# Shaping a minibinder against a NifU family protein

The target is a SUF system NifU family Fe-S cluster assembly protein.

Target sequence: MDDFYREIILEHYKHPANRGSIPDATISHEEDNPLCGDRIRIDLLVKAEVVQDVKFSGQGCAISQASADMLTEEIKGKTLDEVRKLDKQFILIRVCN

Starting minibinder, 80 residues: QSELSLFEAMRLFFHRKAFEPLAEDILAEGGEPTHESLAEAFRRFVRNNGLGEFASDPGAREWFSEELTSEAADLFLEEQ

Here is the predicted structure of the unmutated complex.
């Protein structure tokens, strides 16, 4: 039902599972959306090719915050290879860039 | 492989979360998930759930653009 998906978006915005930061994160990436001024940072703790923990922080609209929480929740606990397969195109989980 | 920005990745996952149940609804109604049917279902989803207010917010409006919705529908169908 349509109401269910609105609740998913609002839940991730109001009660995010992964908002925060990781001291000494293995990978950190921060980006501005120049069109709207949102600024989101993602921290990953990678151990033995597995995303052990992931956090996001920053500022943005409800959709940006919810999307960041959804992304971080999806990749938490996965191997780096699994993360690459989740999105047909390889994304932000580039270690050296 | 291409480099995607963080916001591009966030938008792809946002649309994917919406398209999965929408595709199931289309199948349950006897239709086929296609580029056109998913895009139409997503537009109805946005309207029916009061998400249109986000479409007028400069920070959120691009998330609901026809261009990004169409791109996300194509990627979703390729993954099926």

Every structure here, and every effect of a mutation on binding, is a computer prediction rather than a measurement.

## Helix 1

The first candidate carries F7R, in the binder's first helix, and the modelled interface deteriorates. The mutation exchanges a flat, hydrophobic ring for a flexible, positively charged side chain. Neither this candidate nor the starting design can be placed reliably on the target, so contacts cannot explain the difference. The starting design remains the incumbent, the best design so far and the one on which the next candidate is built.

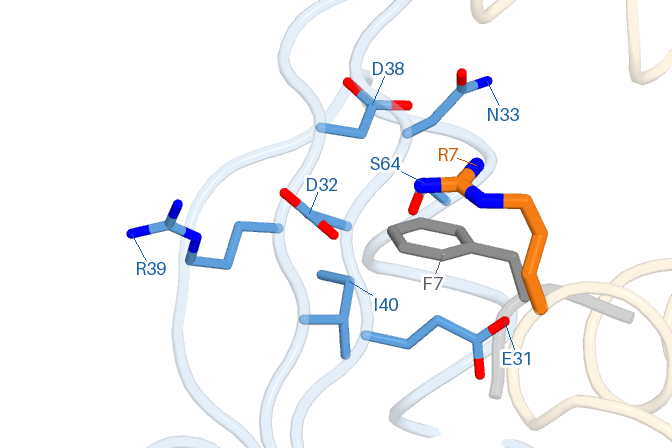
Binder mutation F7R, with the old side chain in gray, the new one in orange, and target residues including E31, D32, N33, D38 and I40 in blue. Each close-up shows one of several predicted models, with close polar atoms joined by dashes; some don't hold up in repeat predictions, and the text doesn't count them.

The next candidate combines F7Y and F14Y in helix 1 with E62S in helix 3. Again the modelled interface deteriorates, and the incumbent stays. Each tyrosine keeps an aromatic ring but adds a hydroxyl, which is costly to bury without a hydrogen-bond partner, while the serine removes a negative charge. With the binding mode still uncertain, none of these can be singled out as the cause.

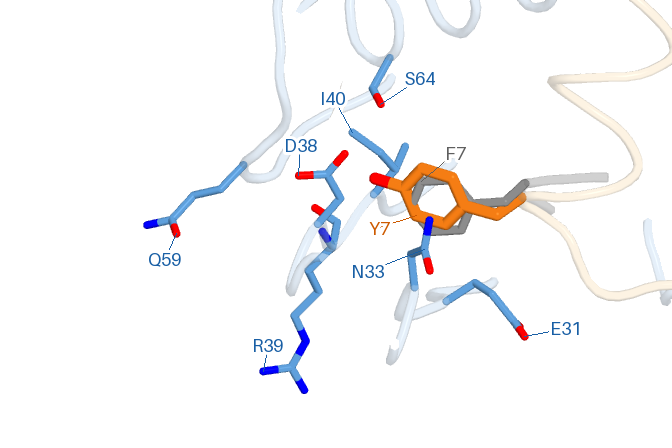
Binder mutation F7Y, shown with target residues including E31, N33, D38 and I40.

With F13I alone, also in helix 1, the modelled interface improves. The binder now has a credible position on the target, with I13 resting against the target's M70, L71, E74 and F90. This patch is largely hydrophobic, and a compact, branched side chain plausibly fits it better than a broad ring, although there are no dependable F13 contacts for comparison. F13I is carried forward in the new incumbent.

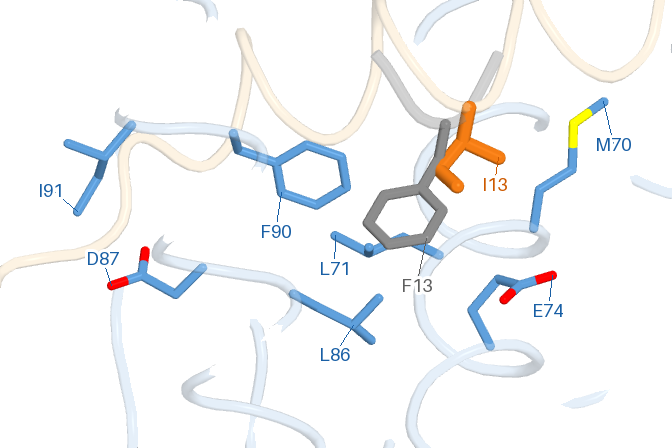
Binder mutation F13I among target residues including M70, L71, E74 and F90.

## Helix 2 and the N-terminal loop

N49Q lengthens an amide side chain in helix 2 by one carbon and leaves the modelled interface essentially unchanged. The binder's N49 lies against target D2, whereas Q49 only grazes target D2 and R6. Binder F14 and A18 also lose their contact with target Y5. These rearrangements bring no net advantage, and the incumbent keeps its asparagine.

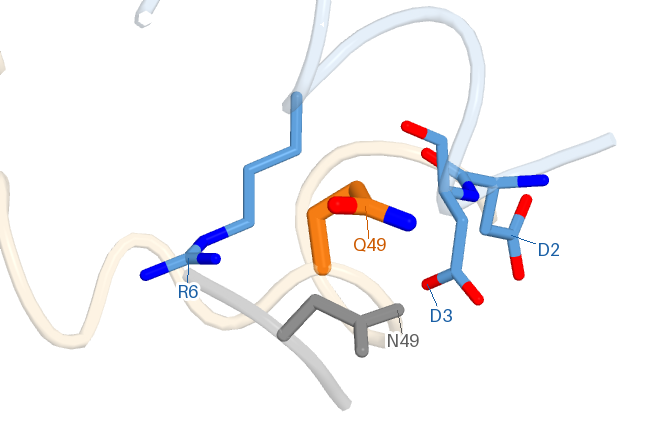
Binder mutation N49Q beside target D2, D3 and R6.

The modelled interface also holds steady with S2N, in the N-terminal loop. Neither serine nor asparagine makes lasting contact with the target, which probably explains why swapping these small polar residues matters so little. Binder A9 comes away from target F90 without evident cost. The mutation is not kept.

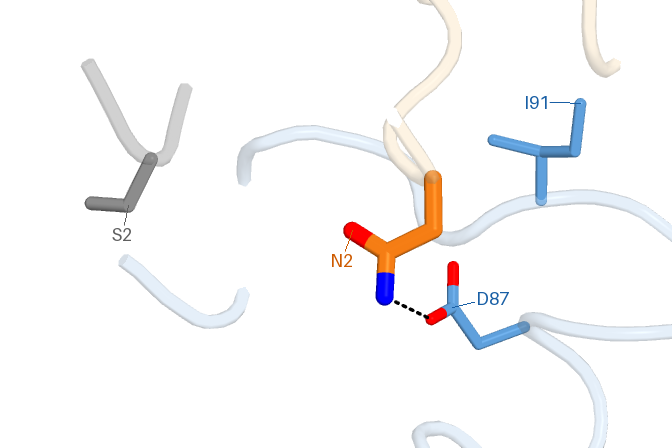
Binder mutation S2N with target D87 and I91, the old binder laid onto the new pose.

## Helix 1 and its neighbors

A candidate with F7R and I13M in helix 1, plus N49Q in helix 2, sees the modelled interface deteriorate. In the incumbent, binder F7 lies across the target's E31, D32, N33, D38 and I40, while binder I13 occupies the patch around target M70 and L71. After the mutations, the binder has no dependable placement.

So many acidic neighbors might seem to invite arginine at position 7, but a ring may be better at covering target I40 and the nonpolar parts of the surrounding side chains. That is only an inference, since the more flexible methionine or the glutamine could also contribute. The candidate is dropped.

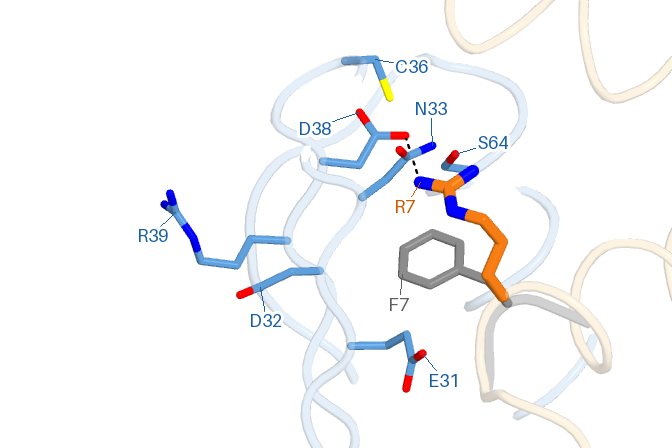
Binder mutation F7R, drawn with target residues including E31, D32, N33 and D38.

Next come F7H and R16H in helix 1, together with G59Q in helix 3. The modelled interface deteriorates, and the binding mode again becomes uncertain. Histidine offers a smaller, more polar ring at position 7. At position 16 it is short and mostly uncharged, a poor substitute for an arginine that forms a salt bridge with target E74. Glutamine adds bulk where binder G59 just brushes target C36 and C61. Any of these could matter, and the incumbent stands.

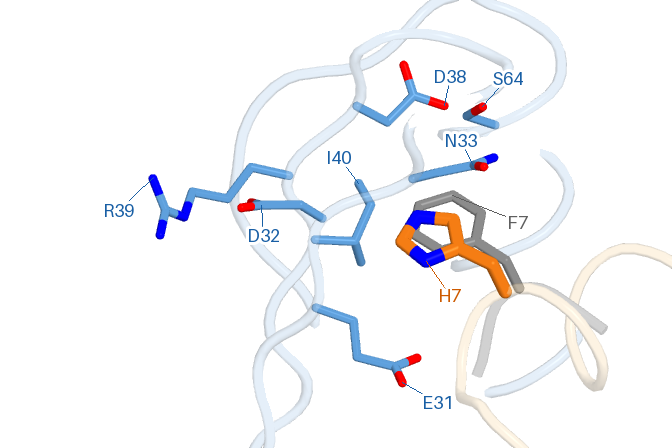
Binder mutation F7H near target residues including E31, N33, D38 and I40.

When E8Q and M10N are made together in helix 1, the modelled interface deteriorates sharply. The incumbent's E8 has no persistent target partner, but its M10 nestles among the target's I40, S64, S67 and A68. Asparagine is shorter and much more polar than methionine, so it would be expected to fill that space poorly. M10N is thus the likelier cause, although it is not tested alone and the candidate yields no trustworthy complex to inspect. Both mutations are discarded.

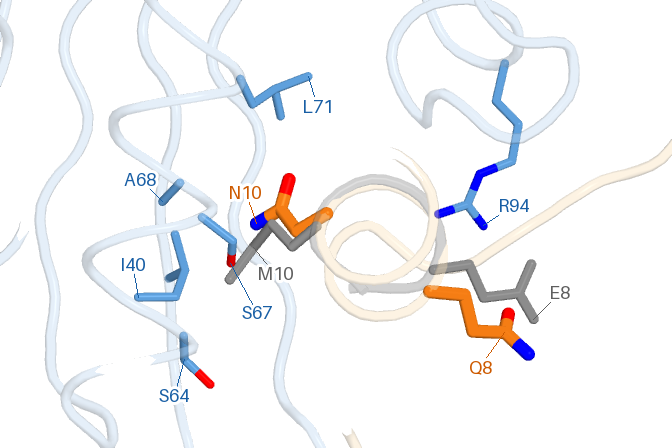
Binder mutations M10N and E8Q with target I40, S64, S67, A68, L71 and R94.

## Around the target's N-terminal segment

The following candidate pairs P21L in helix 1 with F45M in helix 2, and the modelled interface improves greatly. Binder P21 has no stable contact with the target, whereas L21 reaches the rings of target F4 and Y5. At position 45, phenylalanine touches target D2 and Y5, and methionine retains only Y5. Elsewhere, binder E53 gains a salt bridge to target R6, and binder K17 leaves target M70.

Leucine supplies hydrophobic surface suited to aromatic neighbors, and replacing proline may also steady the helix by restoring a backbone hydrogen-bond donor. Methionine may adapt to target Y5 more easily than a rigid ring does. Their contributions cannot be separated, and both join F13I in the new incumbent.

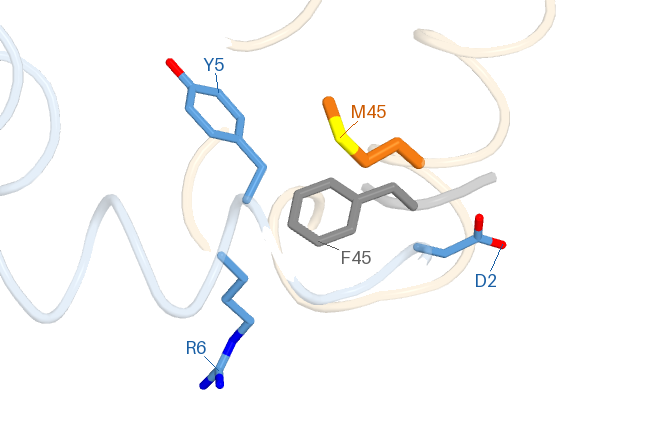
Binder mutation F45M beside target D2, Y5 and R6.

I13L in helix 1, F54I in the loop after helix 2 and W63F in helix 3 make up the next candidate, whose modelled interface deteriorates. Binder L13 keeps target M70 and L71 but loses E74, and binder F63 meets the same target residues as the tryptophan: I63, S64 and S67. The larger change is at position 54. Phenylalanine there spans the target's I9, L10, A62 and I63, while isoleucine only skims Y5 and I63.

Binder F14 and K17 also lose hold of target Y5, as binder F14, A18 and M45 pick up target F4. Keeping side chains hydrophobic is apparently not enough when their shapes change. The incumbent is retained.

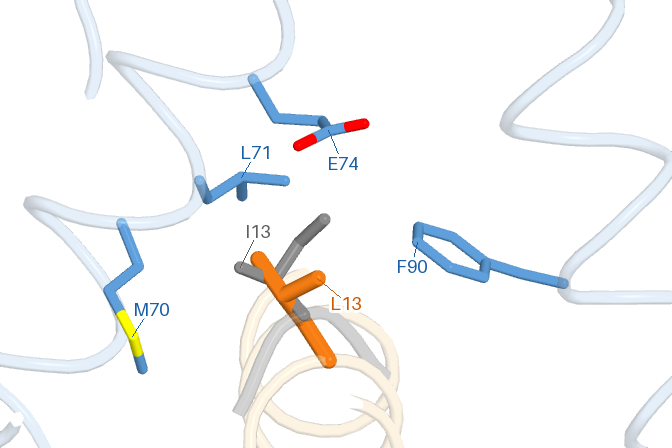
Binder mutation I13L with target M70, L71, E74 and F90.

With L12E in helix 1, M45G in helix 2 and F54L in the loop, the modelled interface deteriorates as well. Binder position 12 trades a hydrophobic contact with target F90 for contact with Q89. Glycine at 45 has no side chain to lay against target Y5 and makes only glancing contact with D2 and F4, while binder L54 scarcely reaches target I63.

The whole binder shifts. Its F14 moves from target Y5 to I8 and M70, and its F7 loses a backbone hydrogen bond to target E31. Reduced hydrophobic coverage at several sites is a reasonable explanation, and the candidate is set aside.

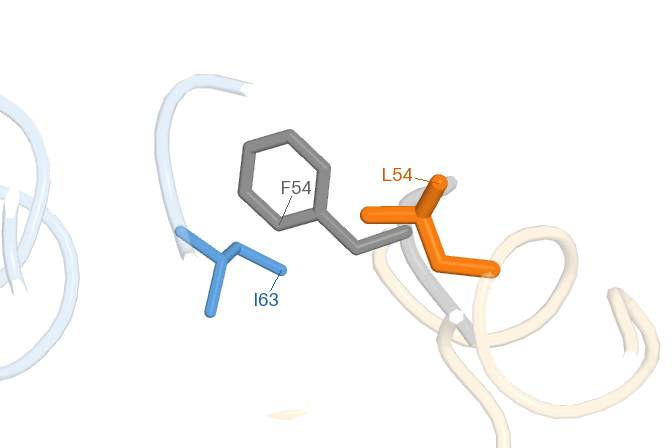
Binder mutation F54L and target I63, with the old binder laid onto the new pose.

## The loop between helices 2 and 3

F54L is then made alone, and the modelled interface deteriorates. Leucine touches target Y5 and I63 but gives up the phenylalanine's contacts with I9, L10 and A62. Nearby, target R6 loses both its contact with binder L51 and its salt bridge with binder E53. New contacts from binder K17 to target M70 and from binder N48 to target D2 seem not to compensate. In this sequence, the smaller side chain appears to seat the loop less well, and the incumbent is unchanged.

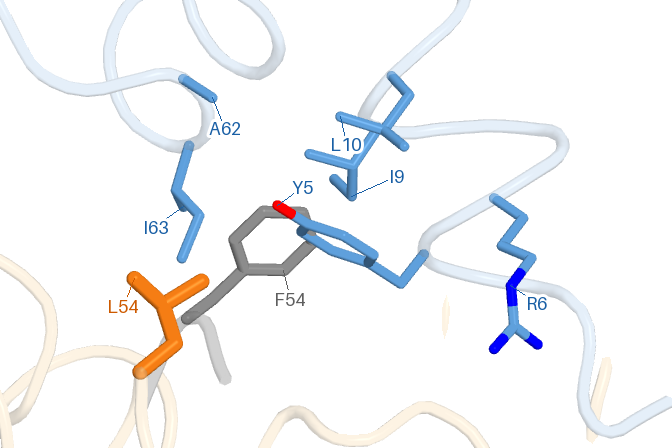
Binder mutation F54L among target Y5, R6, I9, L10, A62 and I63.

Another candidate brings together N49Q in helix 2, F54L in the loop and T69I in helix 4. The modelled interface improves by a wide margin. Where binder N49 simply leans on target D2, Q49 lies against D3 and hydrogen-bonds to the backbone of target Y5 and R6, with its own backbone also bonding to R6. Binder L54 now sits against target R6, I9 and I63, and binder L51 gains target I9. Binder D57 meets target C36, though it also approaches the like-charged D38, and the salt bridge from binder E53 to target R6 is lost.

Alone, N49Q is neutral in an earlier incumbent and F54L is unfavorable, so context matters. Perhaps the smaller leucine lets the loop settle where the longer glutamine can reach the target backbone. Position 69 makes no lasting target contact as either residue, but an indirect effect cannot be excluded. All three mutations pass into the new incumbent.

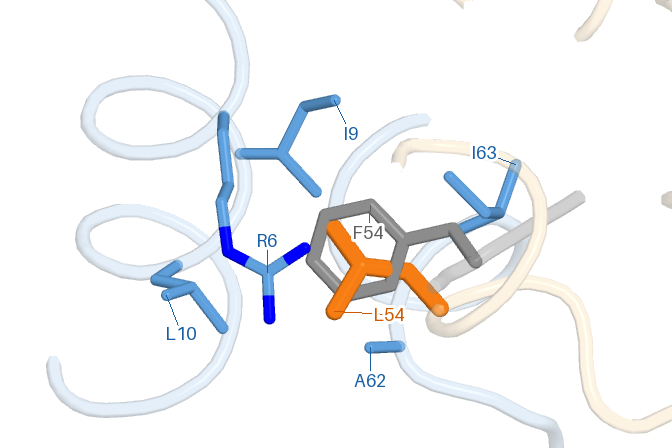
Binder mutation F54L with target R6, I9, L10, A62 and I63.

Adding S2L near the N-terminus and L51M in the loop after helix 2 makes the modelled interface deteriorate. Binder L2 manages only a faint contact with target R94. Binder M51 keeps the leucine's partners, target R6 and I9, and adds Y5, while binder E62 gains a hydrogen bond to target N33. However, binder Q49 loses its hydrogen bonds to target Y5 and R6. Such bonds demand precise geometry, and their loss may outweigh the added contacts. Neither mutation is kept.

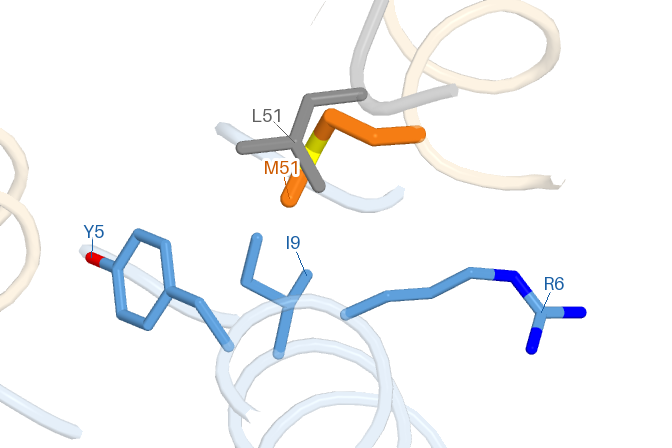
Binder mutation L51M beside target Y5, R6 and I9.

## The two ends of the interface

The modelled interface deteriorates markedly with E3K in the N-terminal loop, L6Y in helix 1 and F64W in helix 3. Reversing the charge at position 3 removes a salt bridge to target R94, leaving lysine in tenuous contact with target D87 and L92. Binder L6 fits against H29, E31, I40 and I42 on the target's strands; the larger tyrosine adds a hydrogen bond to the H29 backbone but loses I40. Binder W64 meets target I63 more fully than phenylalanine does.

The binder also shifts, separating its I13 from target E74 and its K17 from target Y5. The lost salt bridge and the displacement probably outweigh the local gains, though no single mutation can be blamed. The incumbent stays.

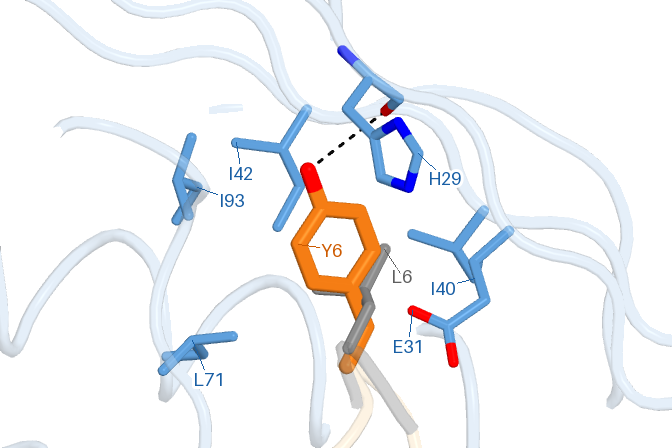
Binder mutation L6Y with target residues including H29, E31, I40 and I42.

E3G and L54R, both in loops, form a candidate whose modelled interface deteriorates severely. Glycine cannot maintain the salt bridge to target R94. Arginine at 54 abandons the leucine's contacts with target R6, I9 and I63 and lies against Y5 instead, plausibly because a positive charge is ill suited to a hydrophobic site bordered by another arginine. Binder F14 and K17 lose target Y5 and turn to F4 and I8, respectively. Either mutation could account for much of the loss, and both are rejected.

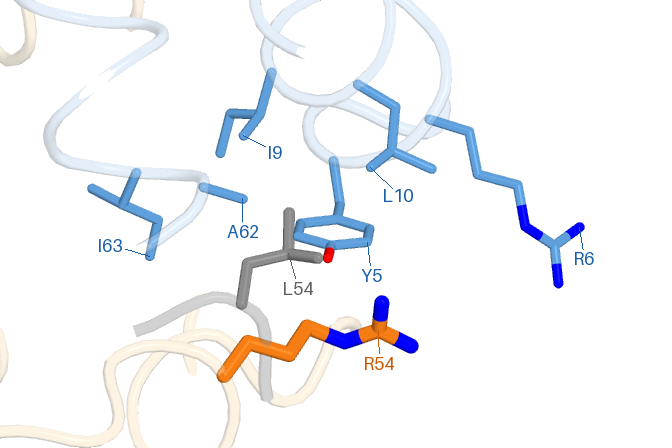
Binder mutation L54R among target Y5, R6, I9, L10, A62 and I63.

## The whole interface

The best design overall carries F13I, P21L, F45M, N49Q, F54L and T69I. Its modelled interface is far better than that of the starting design and is predicted with confidence.

Final sequence: QSELSLFEAMRLIFHRKAFELLAEDILAEGGEPTHESLAEAFRRMVRNQGLGELASDPGAREWFSEELISEAADLFLEEQ

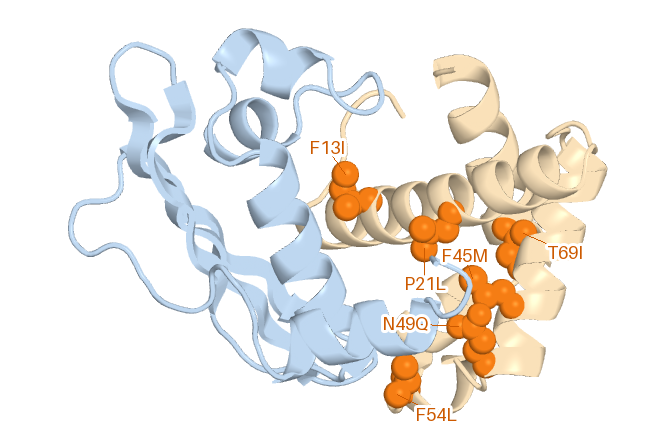
The whole final complex, with the target in pale blue, the binder in pale orange and the side chains that differ from the start as orange spheres.

The predictions favor a binder whose first helix presents a closely fitting hydrophobic face. That means leucine at 6 and phenylalanine at 7 against the target's strands, methionine at 10 between target I40 and A68, isoleucine at 13 on target M70 and L71, and phenylalanine at 14 by target Y5 and I9. Complementary charges flank this face, with binder E3 paired to target R94 and binder R16 to target E74 and D87.

Around target Y5, the predictions favor leucine at 21 together with methionine at 45. Glutamine at 49 bonds to the target backbone in the company of leucines at 51 and 54, which cover target R6 and I9, while binder W63 rests on target I63 and S67. Positions 49 and 54 are best judged together, since phenylalanine fares better than leucine at 54 when N49 and T69 are in place.

The changes to avoid, mostly inferred from combined mutations, are polar or charged replacements at 7, 10 and 54, loss of the acid at 3, and substitutions that add local contacts while displacing the binder or breaking its hydrogen bonds to target Y5 and R6.